Designing a minibinder for a BON domain-containing protein from Betaproteobacteria

Target sequence: MAHQHGPGCQNRVSLKGSVTSVGIKVDDSIVTTRVKTALLSDADVKSLDIAVVTRNGEVQLSGFVDSQVQIDRANRLVEGVDGVSKVINELSIKK

Starting binder: SLSKAERRARARELAKRLLRYINAPPARSAASKNRLIDELRELMGGEENAELRRLRRLDPSNPADRRYFFAYMVDELDRLLR

Here is the predicted structure of the unmutated complex.
Amino acid sequence: MAHQHGPGCQNRVSLKGSVTSVGIKVDDSIVTTRVKTALLSDADVKSLDIAVVTRNGEVQLSGFVDSQVQIDRANRLVEGVDGVSKVINELSIKK
Amino acid sequence: SLSKAERRARARELAKRLLRYINAPPARSAASKNRLIDELRELMGGEENAELRRLRRLDPSNPADRRYFFAYMVDELDRLLR
């Protein structure tokens, strides 16, 4: 069944293939940790007001910051984090 | 003696070092982990406590131990940077 039709296209040869959920799947807890750490490391971004939710490498940012500059910076910081495939930025300006 | 602002600046630098540690290849030495723990201890007042000793015993090559270590460090840095 290696390379046949049916369940799973390319890696149908069971979970021995390359594109499986286990060995290739992004560990959302690690990605979340990396994102939070990157935000904490930047003096211009208030990480305490930012909630981070990660699902399958897609990161949603929500909460309140002081300015649009901080929103843009947070977005760029998170986009550069290893394991992040997409950023959904829902940050708002508190003022 | 360190001011509150200096402690926060050092905590921010520690976060940068932690990020580099997280992003490095899995073959990380226990020495690198222990240096991060030493920096955290100093920011927390210099005293070794039971949780820091637990962190030192973690195996940096074990995935569950790495997750625990990262979560603990992030939580403490978040507290220091509030």

All structures and binding changes here come from computer prediction, not laboratory measurement.

With the starting binder as the reference, what happens on changing K to V at position 16, L to I at 18 and L to F at 77?

Result: Predicted binding is far weaker. In the reference, binder L18 rests on target T37, while K16 and L77 graze target S41 and L40. The variant has no reliable pose. Branching near the backbone, as in V and I, may unsettle helix 1.

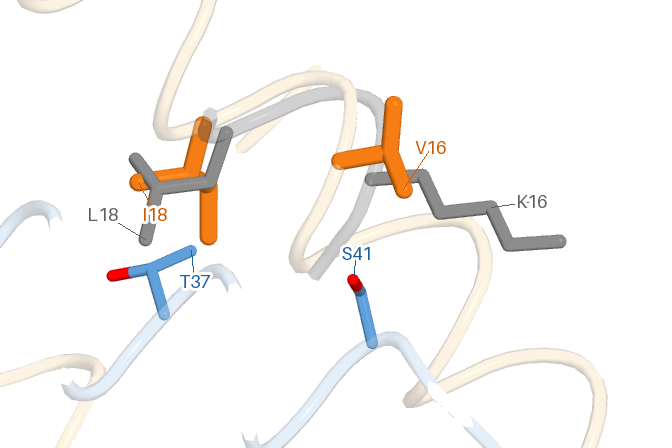
K to V at 16 and L to I at 18, overlaid on the reference pose near target T37 and S41, with old side chains gray, new ones orange and target residues blue. Throughout, dashed lines are the polar contacts of just the one model drawn; the discussion ignores those that don't recur across predictions.

How does the binder fare with R to Q at position 12, L to M at 18 and D to P at 78?

Result: The variant underperforms in silico. Binder R12 had lain against target S41 and A43, L18 against T37 and D78 against L40; now the placement is uncertain. Proline lacks a backbone NH and could disrupt helix 4.

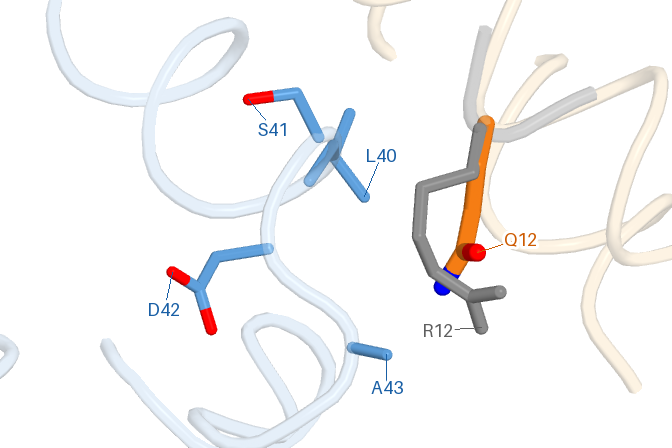
R to Q at 12, beside target L40 to A43.

What about R to K at position 12, K to L at 16 and D to W at 78?

Result: Predicted binding is essentially unchanged. Binder K12 hydrogen-bonds to the backbone of target L40, D42 and V45, and L16 settles against S41. W78 spreads across a largely hydrophobic patch including target L39, L40, L48 and I50. However, binder L18 leaves target T37 and L19 leaves R34 and A38, perhaps cancelling the gains. The reference stays.

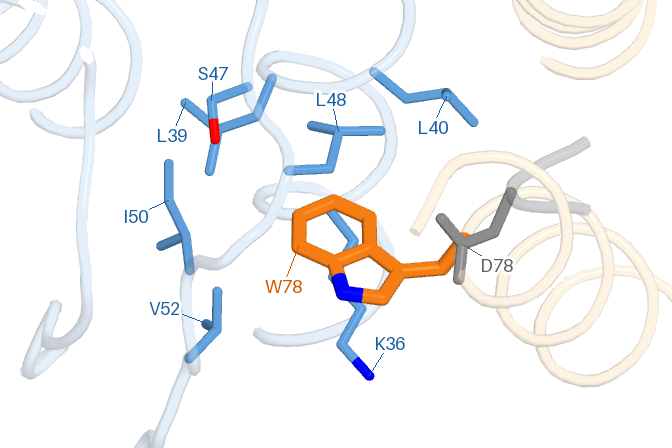
D to W at 78, among target K36, L39, L40, L48, I50 and V52.

What follows from R to Y at position 12, N to W at 23 and R to V at 82?

Result: These changes are predicted to destabilize the complex severely, and no dependable pose emerges. Binder loop residue N23 had hydrogen-bonded to target R34, which bulky W may be unable to do. The contacts of binder R12, and of terminal R82 with target L48, are also at stake.

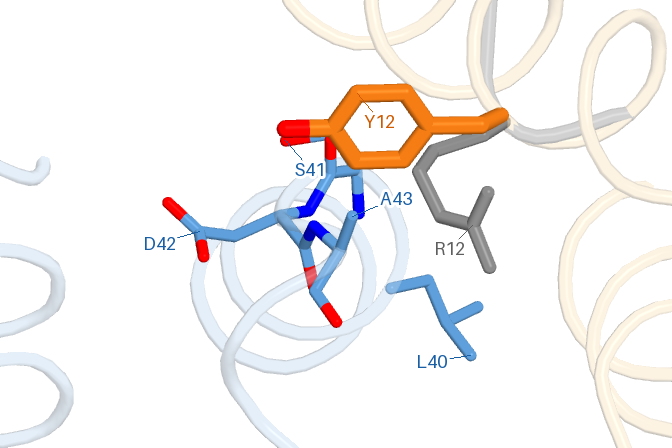
R to Y at 12, overlaid on the reference pose near target L40 to A43.

And with R to N at position 12, N to H at 23 and R to E at 82?

Result: Predicted binding is again much weaker, with no trustworthy pose. Polar replacements at these sites also lose out, possibly because reach and charge matter: N is much shorter than R, and E reverses its charge.

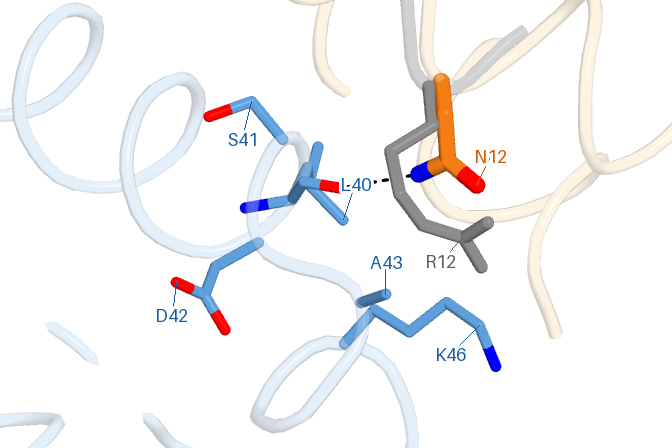
R to N at 12, near target L40 to A43 and K46.

What is the effect of A to P at position 71 and L to M at 81, both in helix 4?

Result: The pair is predicted to improve binding and enters the reference. Binder P71 brushes target T33, where A had no steady contact. Flexible M81 keeps target L40 and also reaches K46, which may help. Yet binder L19, F70 and R82 lose contact with target R34, I30 and L48 respectively, so contacts explain the gain only partly.

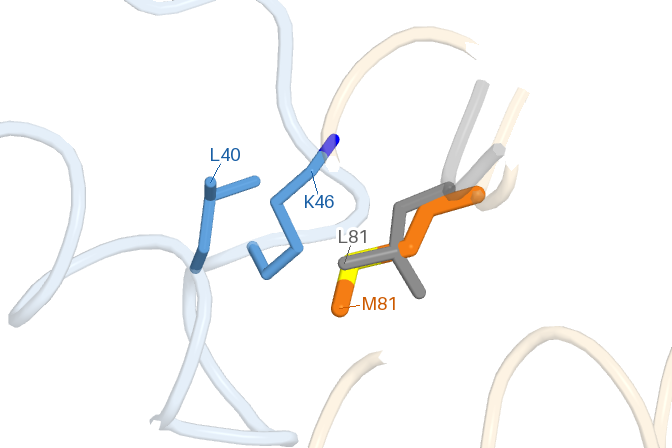
L to M at 81 beside target L40 and K46, with the old binder overlaid on the new pose.

How do L to W at position 18, P to I at 71 and D to F at 75 compare?

Result: They are predicted to diminish binding sharply, leaving the pose unresolved. Binder L18 had rested on target T37, while P71 and D75 only skimmed T33 and K36. The larger side chains may crowd this target helix.

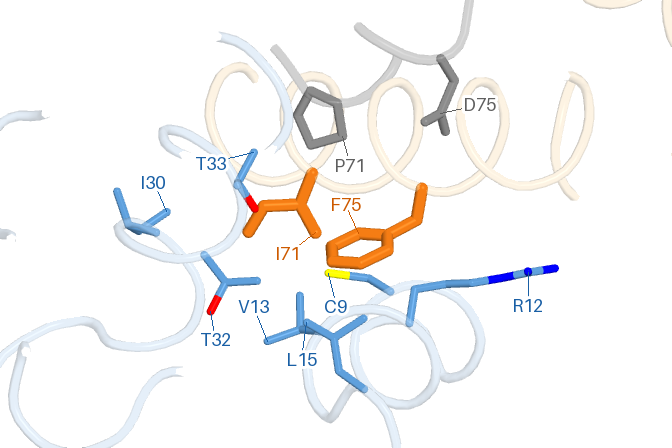
P to I at 71 and D to F at 75, with target residues including I30, T32 and T33.

What if helix 4 takes R to L at position 66, V to A at 74 and L to N at 77?

Result: The variant badly underperforms in silico and has no credible pose. Binder V74 had covered target T33 and K36, while R66 and L77 lightly touched I30 and L40. A and N offer less hydrophobic surface, which could loosen both interface and fold.

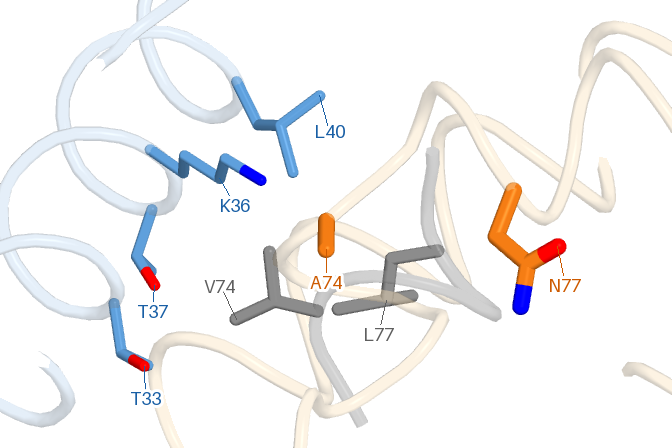
V to A at 74 and L to N at 77, overlaid on the reference pose near target T33, K36, T37 and L40.

What comes of N to V at position 23, R to L at 66 and D to L at 78?

Result: These changes are predicted to impair binding greatly, and the placement becomes unreliable. V cannot reproduce the side-chain hydrogen bonding of binder N23, a partner of target R34, and L cannot form the salt bridge D78 now makes with target K46. Either loss might contribute.

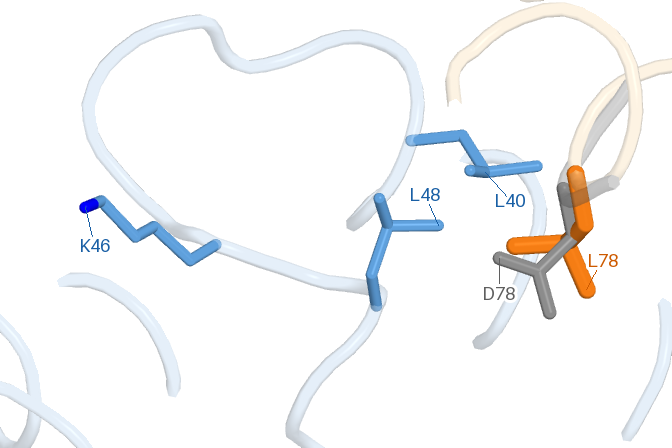
D to L at 78, near target L40, K46 and L48.

What happens with L to F at position 18, R to Y at 67 and D to E at 78?

Result: Predicted binding is far stronger, and this variant becomes the reference. Binder F18 spans target T33 as well as T37, and Y67 in helix 4 lies against S29. The longer E78 gives up the K46 salt bridge but touches both L40 and L48. Binder L19 and F70 regain target R34 and I30. Broader packing is a plausible cause, though no single change can be credited.

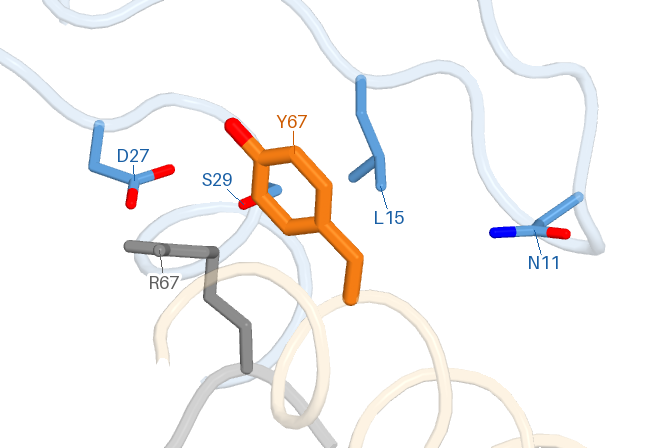
R to Y at 67, near target N11, L15, D27 and S29.

What do R to K at position 12, A to T at 15 and V to R at 74 do?

Result: They are predicted to destabilize the complex, and the binder shifts pose. Binder A15 in helix 1 had nestled against target L40 and S41, and V74 against K36. Now T15 and R74 meet target F64, R74 forms a salt bridge with E90, and K12 has no lasting partner. The original site may lack room for the larger residues.

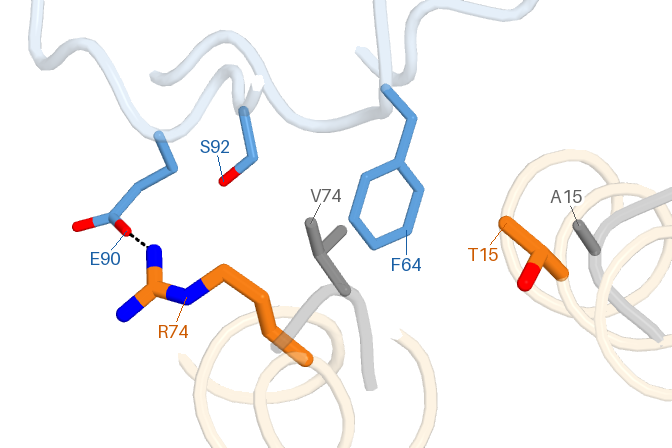
V to R at 74 and A to T at 15 near target F64, E90 and S92, with the old binder overlaid on the new pose.

How does the binder respond to the loop changes N to S at position 23, A to P at 24 and N to R at 62?

Result: They are predicted to boost binding and are carried forward. Binder S23 only grazes target R34, but the backbone of I22 takes over the hydrogen bond. P24 gains contact with target D82 and may stiffen the loop. Position 62 stays clear of the target, and binder Y67 leaves target S29.

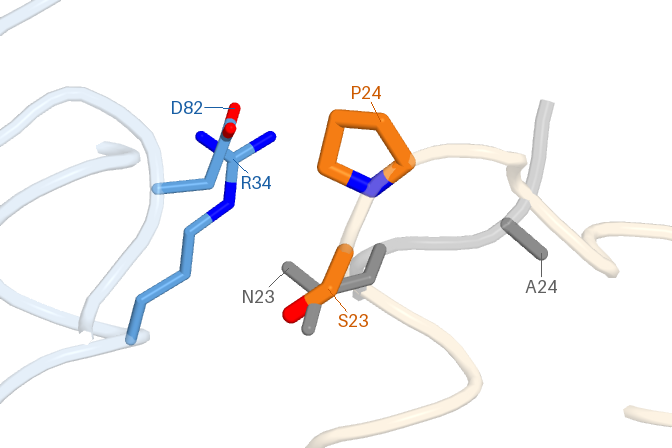
N to S at 23 and A to P at 24, beside target R34 and D82.

What about R to L at position 12 with R to Y at 82?

Result: Predicted binding falls steeply. Binder Y82 sits more fully on target L48 than R did, but L12 keeps only S41, losing D42 and A43, and binder A15 slips off L40. A long, positive side chain probably suits the acidic target D42 and nearby backbone oxygens better.

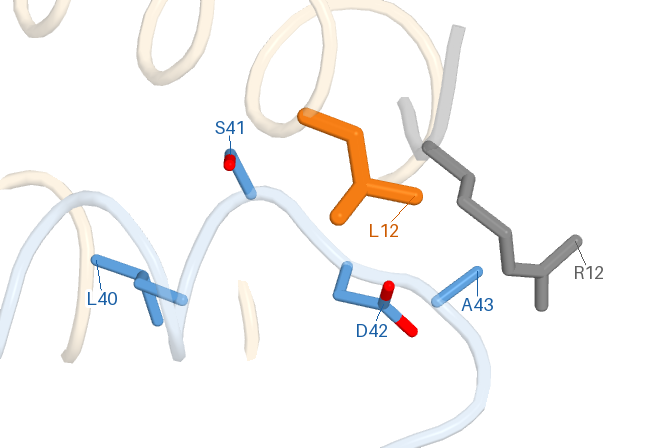
R to L at 12, near target L40 to A43.

What results from R to S at position 12 and L to F at 19?

Result: The variant heavily underperforms in silico, without a settled pose. S lacks the reach of binder R12, and F may be too bulky where L19, in helix 1, fitted among target R34, T37 and A38.

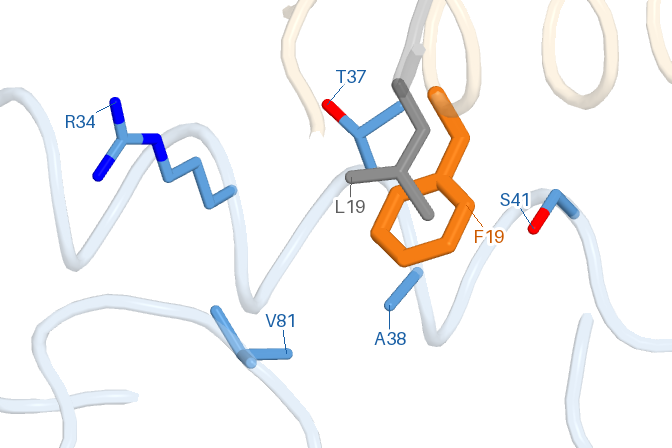
L to F at 19, among target R34, T37, A38, S41 and V81.

How do R to M at position 12, K to M at 16 and E to L at 78 fare?

Result: They are predicted to impair binding severely, and no convincing pose remains. Binder R12 and K16 had flanked target S41, and E78 had covered L40 and L48. The replacements keep hydrocarbon bulk but lose polar tips that may suit this partly exposed surface.

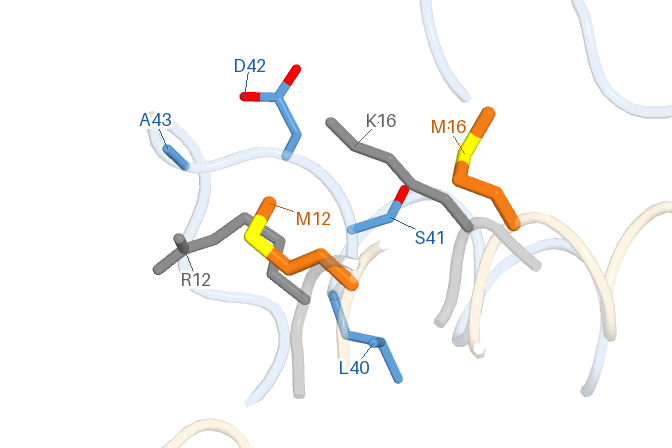
R to M at 12 and K to M at 16, near target L40 to A43.

What is the effect of F to E at position 18, P to I at 24 and R to K at 82?

Result: Predicted binding is much weaker and the pose is uncertain. Binder E18 puts a charge where a ring covered target T33 and T37, likely a costly burial. I24 removes the proline that met target D82, while binder position 82 had scarcely touched L48.

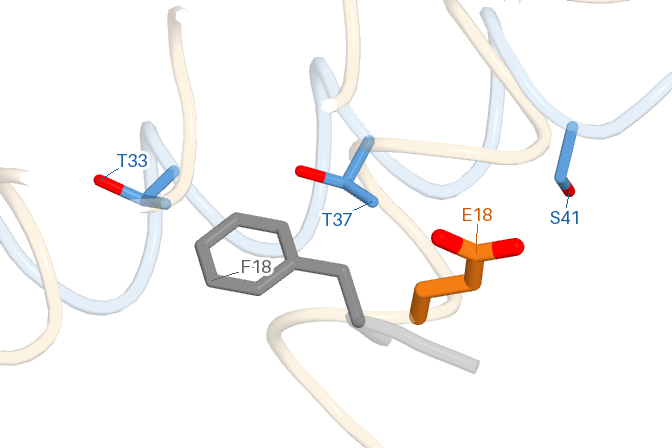
F to E at 18, overlaid on the reference pose near target T33, T37 and S41.

The best design is the variant that introduced S23, P24 and R62, and it retains F18, Y67, P71, E78 and M81. Its modelled interface is confident, and its predicted binding is far stronger than at the start.

Final binder: SLSKAERRARARELAKRFLRYISPPPARSAASKNRLIDELRELMGGEENAELRRLRRLDPSRPADRYYFFPYMVDELERLMR

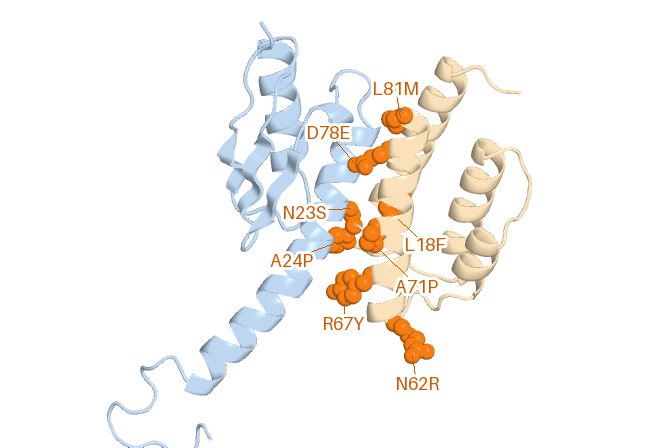
The final complex, with the target pale blue, the binder pale orange and side chains differing from the start as orange spheres.

Although changes always came in groups, the predictions favor a binder that clasps the target helix from I30 to S41. On binder helix 1, they favor long, positive R12 by target S41 to A43, small A15 against L40 and S41, aromatic F18 over T33 and T37, and aliphatic L19 by R34, T37 and A38. The backbone of binder I22 hydrogen-bonds to target R34, followed by small S23 and rigid P24, which meets target D82. On helix 4, they favor aromatic Y67 and F70 at target I30 and T33, P at 71, compact V74 at K36, long, polar E78 over L40 and L48, and flexible M81 on L40.

The predictions argue against uncharged residues at binder position 12, extra bulk at 15, 19 or 23, charge at 18 or 74, and L or P at 78, and they give no reward for new contacts gained at the expense of the central helix packing.